Scientist: The target is a bacterial DUF5615 domain-containing protein: MTIALYMDEQVPKPITTGLRQRGVDVLTVQEDNHTGVLDPILLDRATELGRVIFSQDDDFLTEAHRRQAEGINFAGVIYTHQRNVSIGDCVRDLEVIAKASNPEDCANCVYYLPL

The starting binder is a nanobody, numbered sequentially rather than by an antibody scheme: EVQLVESGGGVVQPGGSLRLSCAASGFTLSDYPMYWYRQAAGIERELIASILRNGRTYYVKSVKGRFTISRDNSENTMYLQMNSLRAEDTGLYYCAKSKAPYGYDDDYNRDENLYWGQGTLVTVSS

In silico complex, binder last:
């Protein structure tokens, strides 16, 4: 069983394209008609869909850490600061997580890229 | 010049074992994430295992528990120990090196995002 991803609105489209070329199941906020939605609602939406959210936005990291501290369940967050990785590195690391992990490995966790 | 040379492939019966080697030159292997991919006939290359800079390993479900990735930094070589081999493990096995994680890069094509070896053929047949 592999991980399905939910891509934050701000994620560069080439990352989504590269992941799909590698056979990773990806849904974007835009495709899900949730553009402009607040981060906590997006994290709830990703969790409802059984998808791990990928974001380059510090606000998602803040919300994930709040949920961890308060014991609020979520499907998981993968985060990177956009200056820390290239687009290609993001695609490679996201492929590794998606194909090597089960949903329970990601639940209530924050993964940082680069791995 | 970055070079990756795979070796150790061969013909083996189901249930058998092989150990693949990936000799690296032109860079220090432990400074980069390293990967094993395989390619069966008519199928795109698929990720099977990775070893990160800190030594942490990841395996896709089809090989987890049967394959072990490791490296020997003194020989600048990565290994893939393959146990309990099955017919579906037949294919060309490639080692791959990530490009340096640095700066913005709009190249998202797998062949351009990784350095690849030439591959070593593994055939599992009775």
């Amino acid at each position: 069983m592999t991980i399905a991803l939910y891509m934050d609105e701000q994620v560069p489209k080439p990352i989504t394209t590269g992941l799909r070329q590698r056979g990773v199941d990806v849904l974007t906020v835009q495709e899900d008609n949730h553009t402009g939605v607040l981060d906590p609602i997006l994290l709830d939406r990703a969790t409802e869909l059984g998808r791990v959210i990928f974001s380059q936005d510090d606000d998602f990291l803040t919300e994930a850490h709040r949920r961890q501290a308060e014991g609020i369940n979520f499907a998981g967050v993968i985060y990177t600061h956009q200056r820390n990785v290239s687009i290609g590195d993001c695609v490679r690391d996201l492929e590794v997580i998606a194909k090597a992990s089960n949903p329970e490995d990601c639940a209530n966790c924050v993964y940082y890229l680069p791995l | 010049e970055v070079q990756l040379v795979e070796s150790g492939g061969g013909v083996v019966q189901p249930g058998g074992s092989l150990r693949l080697s990936c000799a690296a030159s032109g860079f220090t292997l432990s400074d980069y994430p390293m990967y094993w991919y395989r390619q069966a006939a008519g199928i795109e290359r698929e990720l099977i295992a990775s070893i990160l800079r800190n030594g942490r390993t990841y395996y896709v479900k089809s090989v987890k528990g049967r394959f072990t990735i490791s490296r020997d930094n003194s020989e600048n070589t990565m290994y893939l120990q393959m146990n309990s081999l099955r017919a579906e493990d037949t294919g060309l096995y490639y080692c791959a090196k990530s490009k340096a994680p640095y700066g913005y890069d709009d190249d998202y094509n797998r062949d351009e995002n990784l350095y690849w070896g030439q591959g070593t053929l593994v055939t599992v047949s009775s």

Where does it sit?

Colleague: On a mostly helical face, including target Pro14 to Arg22, Ser86 to Asn102, and Leu115. The structures and binding effects here are computed predictions, not experimental findings. Each trial is compared with the template, the best design so far.

Scientist: True or false: Y58F/N113W weakens binding.

Colleague: True, predicted binding falls sharply. Binder Tyr58 in CDR2 rests against target Val96 and Ala100, while Asn113 in CDR3 hydrogen-bonds to target Arg22. The variant has no reliable placement, so its contacts are unknown, and neither mutation can be blamed alone.

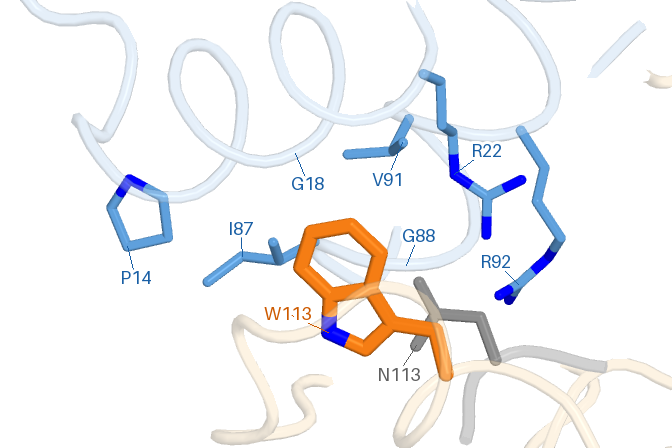
N113W, with the old side chain gray, the new one orange, and target residues including Arg22 and Arg92 blue. These views use one predicted model apiece and draw its polar contacts as dashes; the discussion ignores those that don't recur across predictions.

Scientist: What is the effect of D105W/D106I?

Colleague: Negative, strongly so in the prediction. Both CDR3 aspartates only graze the target around Ile87, yet their replacement leaves docking uncertain. Two bulky hydrophobic groups may disturb this polar loop.

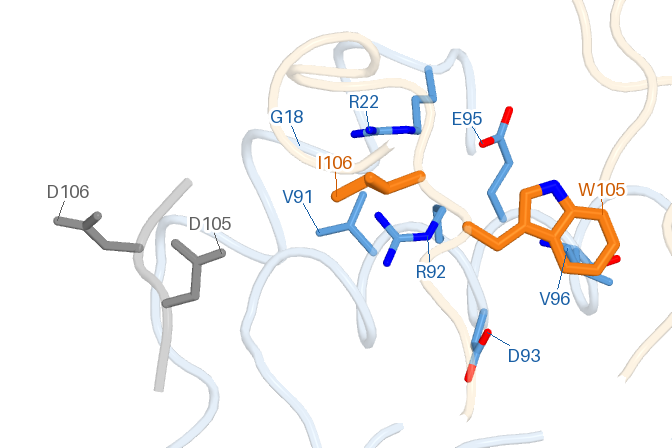
D105W/D106I overlaid on the template's pose, with target Arg22, Arg92 and Glu95.

Scientist: Is binding preserved, improved or reduced following P101D?

Colleague: Greatly reduced, the model predicts, with no dependable pose. Binder Pro101 makes no lasting target contact, so contacts don't explain this. Its rigid ring may shape CDR3.

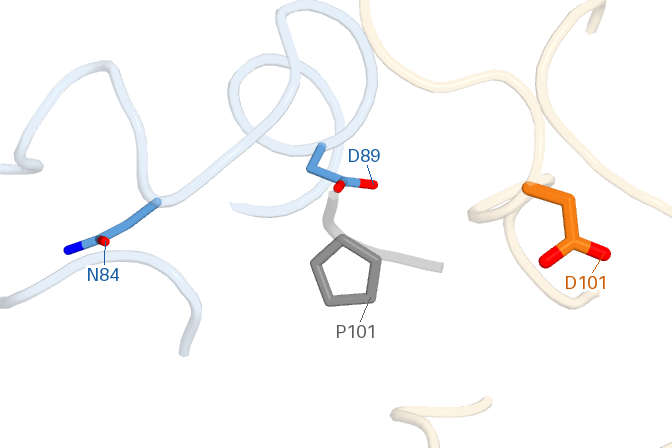
P101D overlaid on the template's pose, with target Asn84 and Asp89.

Scientist: True or false: Y35V makes a weaker binder.

Colleague: True, it is predicted to be far weaker, without a settled pose. Tyr35 in CDR1 lies against target Arg92. Aromatic rings suit arginine's flat, charged end, and valine is probably too short to substitute.

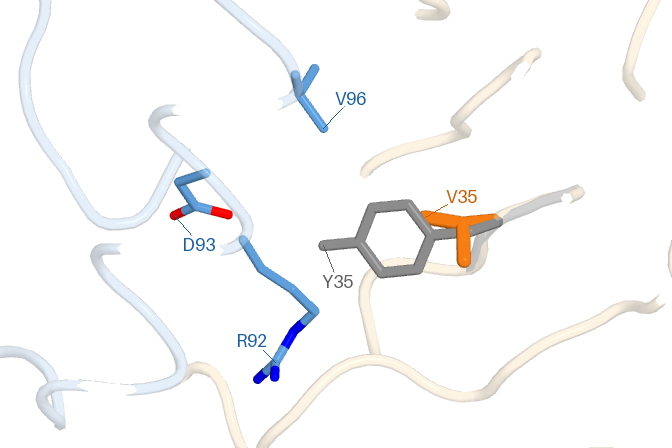
Y35V overlaid on the template's pose, with target Arg92, Asp93 and Val96.

Scientist: A verdict on Y58R?

Colleague: Negative, with a large computed loss and no clear placement. Binder Tyr58 covers target Val96 and Ala100, a nonpolar patch that presumably suits a ring better than a flexible, charged chain.

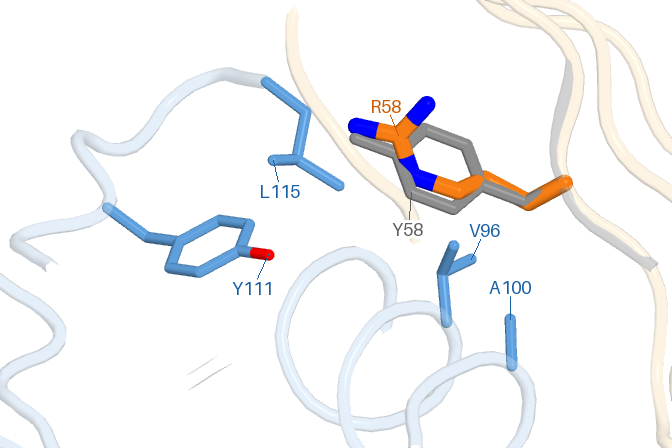
Y58R overlaid on the template's pose, with target Val96, Ala100 and Leu115.

Scientist: Does P101M preserve, improve or reduce binding?

Colleague: It greatly reduces predicted binding and leaves the pose unresolved. Charged and nonpolar replacements for binder Pro101 both fare badly, suggesting that proline's backbone constraint is what matters.

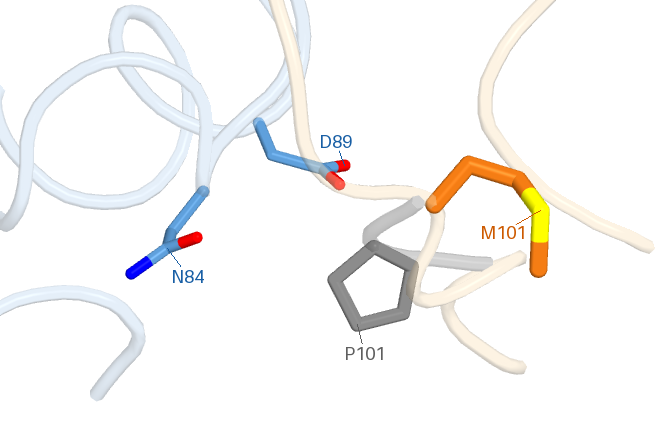
P101M, with target Asn84 and Asp89.

Scientist: True or false: K99W in the binder's CDR3 weakens binding.

Colleague: True, severely, according to the model, which cannot place the variant reliably. This lysine has no consistent target partner, so the cause is unclear. Tryptophan might crowd the loop's base.

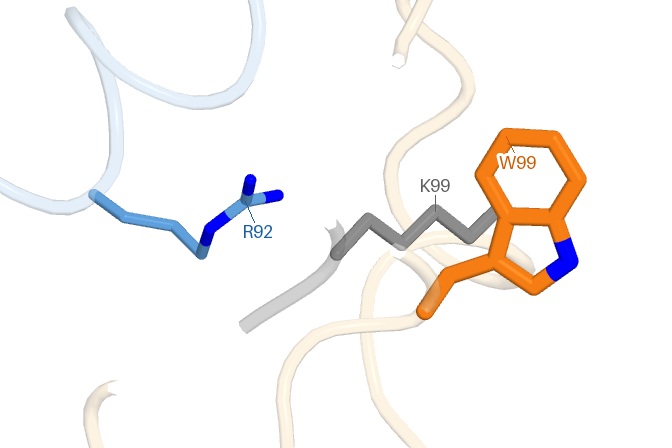
K99W, with target Arg92.

Scientist: What does D107N do?

Colleague: Positive: predicted binding improves, and this becomes the template. Binder residue 107, in CDR3, only brushes target Gly88 before and after, while binder Asp105 now approaches the like-charged target Asp89. Neither explains the gain. Removing one charge from three consecutive aspartates may ease repulsion within the loop.

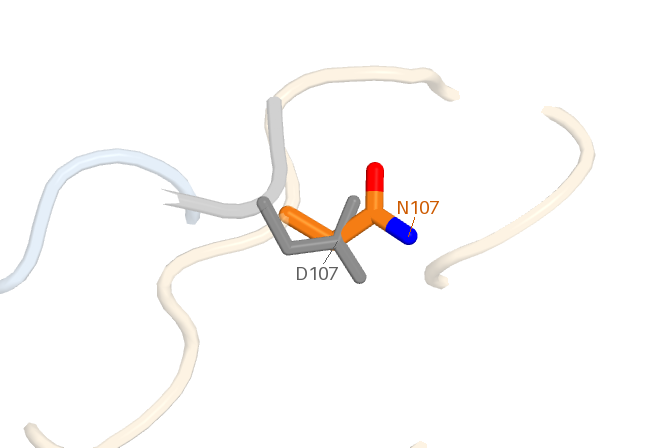
D107N, with no target residue close enough to draw.

Scientist: Is binding preserved, improved or reduced with S98W?

Colleague: Much reduced in the prediction, with docking uncertain. Binder Ser98, at the start of CDR3, just reaches target Arg92. There may be no room for a large ring.

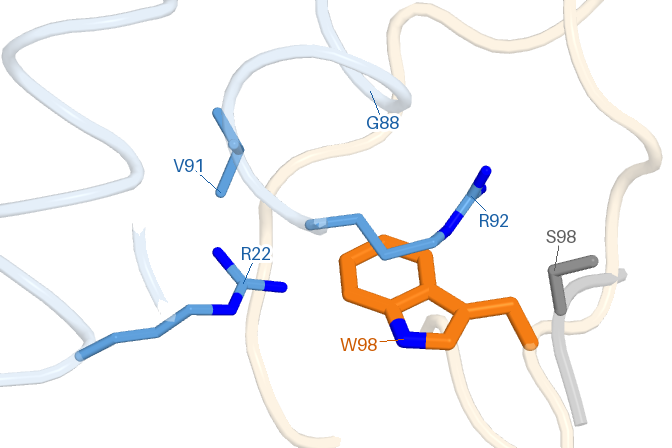
S98W, with target Arg22, Gly88, Val91 and Arg92.

Scientist: True or false: Y102W weakens binding.

Colleague: True, the expected loss is large. Tyr102 in CDR3 sits against target Asp89 and Pro114 and hydrogen-bonds to target Asp93. Tryptophan gives no trustworthy pose, perhaps because it is bulkier and lacks the hydroxyl.

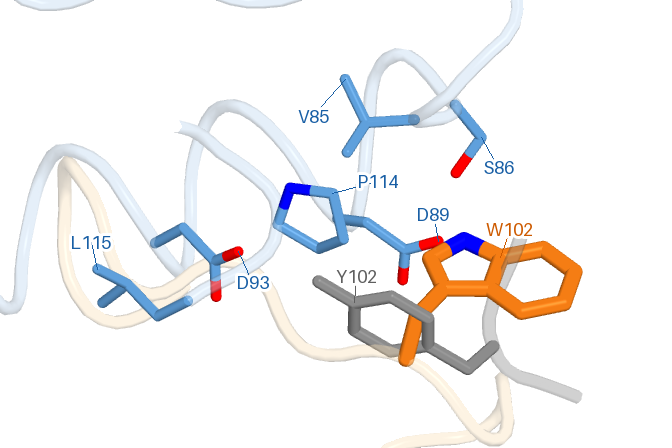
Y102W overlaid on the template's pose, with target Asp89, Asp93 and Pro114.

Scientist: And G103K?

Colleague: Negative, with a steep predicted drop and no settled placement. The backbone of binder Gly103 hydrogen-bonds to target Asp89. Lysine might seem a natural partner for that acid, but the close approach may depend on glycine's size and flexibility.

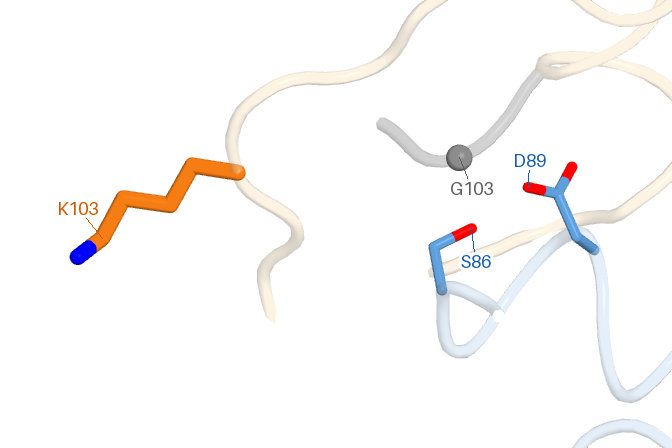
G103K overlaid on the template's pose, with target Ser86 and Asp89.

Scientist: Does Y35F leave binding preserved, improved or reduced?

Colleague: Sharply reduced, as modelled, and the pose becomes doubtful. Phenylalanine keeps the ring that meets target Arg92, but like valine it lacks the hydroxyl. That group therefore seems important, although the packing contact doesn't show why.

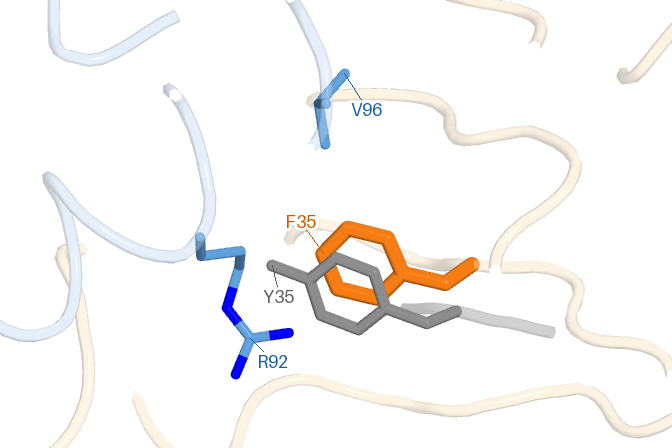
Y35F, with target Arg92 and Val96.

Scientist: True or false: D105N makes a weaker binder.

Colleague: True, far weaker by prediction, with no reliable pose. In this template, binder Asp105 makes backbone hydrogen bonds with target Ser86 and Gly88 and a salt bridge with target Arg92. Losing that bridge probably outweighs any relief of repulsion from target Asp89.

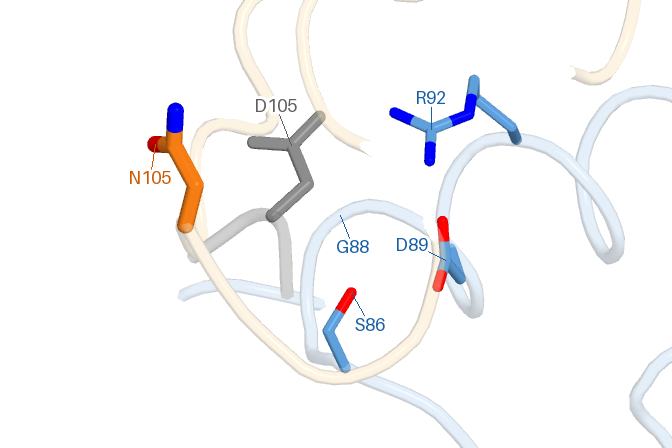
D105N, with target Ser86, Gly88, Asp89 and Arg92.

Scientist: How does N113P affect binding?

Colleague: Negatively, by a wide computed margin, leaving placement unclear. Binder Asn113 now only skims target Arg22, Gly88 and Arg92. Proline removes a backbone hydrogen-bond donor and may distort CDR3.

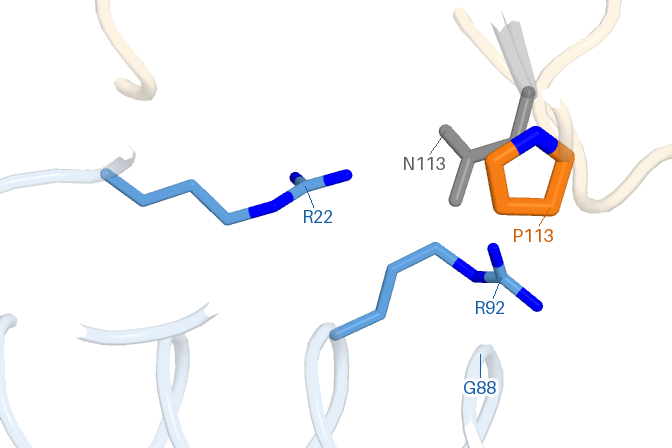
N113P, with target Arg22, Gly88 and Arg92.

Scientist: Is binding preserved, improved or reduced following L52H?

Colleague: Improved in the prediction, so the mutation joins D107N in the template. Both leucine and histidine at this CDR2 position lean on target Leu115. Elsewhere, binder Arg110 stops packing against target Arg22. A more polar ring may suit this spot, but the contacts don't establish the reason.

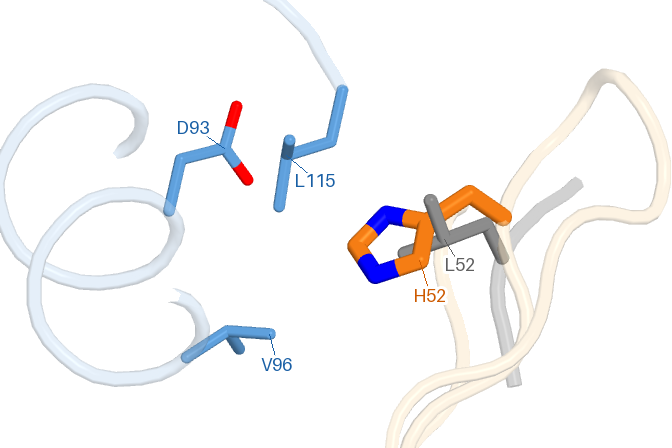
L52H, with target Asp93, Val96 and Leu115.

Scientist: True or false: R56E/N109D weakens binding.

Colleague: False, predicted binding strengthens, and both mutations are kept. Binder residue 56, in CDR2, has no persistent target contact either way. In CDR3, Asp109 lightly touches target Gln21 and Arg22, where asparagine has no steady partner. Binder Arg110 regains its packing against target Arg22, and binder Leu114 settles against target Arg92. Added negative charge may suit these arginines, though neither mutation is tested alone.

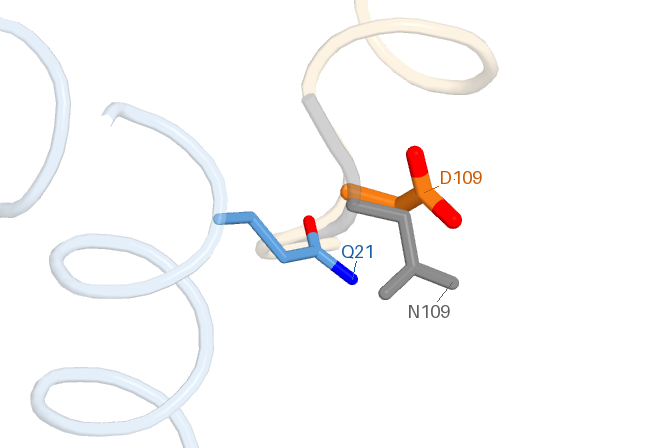
N109D, with target Gln21.

Scientist: Which design ranks best overall?

Colleague: The one carrying L52H/R56E/D107N/N109D, predicted to bind far better than the start, with a confidently modelled interface: EVQLVESGGGVVQPGGSLRLSCAASGFTLSDYPMYWYRQAAGIERELIASIHRNGETYYVKSVKGRFTISRDNSENTMYLQMNSLRAEDTGLYYCAKSKAPYGYDDNYDRDENLYWGQGTLVTVSS

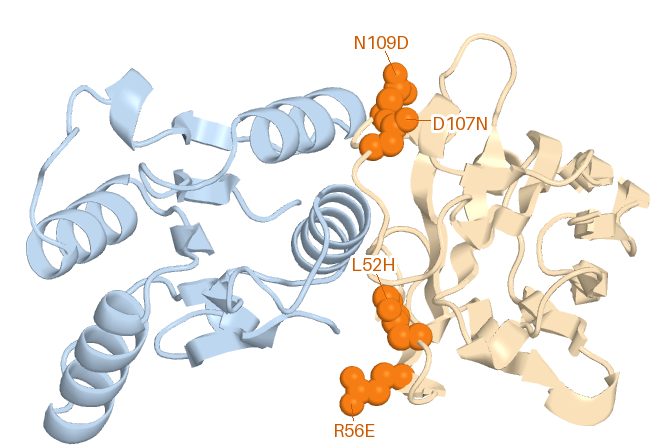
The final complex, with the target pale blue, the binder pale orange, and side chains that differ from the start as orange spheres.

Scientist: What does this target want from a binder?

Colleague: The predictions favor surrounding target Arg92 with a tyrosine at binder position 35 and a salt-bridging aspartate at 105, joined by hydrogen bonding from binder Asn113 and packing from Leu114. They favor binder Tyr102 and Gly103 against target Asp89, an aromatic Tyr58 over target Val96 and Ala100, and histidine at binder position 52 beside target Leu115.

Binder Tyr108 also covers target Pro14, Thr17 and Gly18, while framework Leu47, Val60 and Lys61 extend the interface, though no trial tests these.

Away from the main contacts, the predictions favor modest polar changes: asparagine at binder position 107, and acids at 56 and 109 together. They disfavor charge at 58, losing the hydroxyl at 35 or the charge at 105, and the tryptophans tried in CDR3. They also argue against removing binder Pro101 or adding proline at 113, since residues that scarcely meet the target may still hold the binding loop in shape.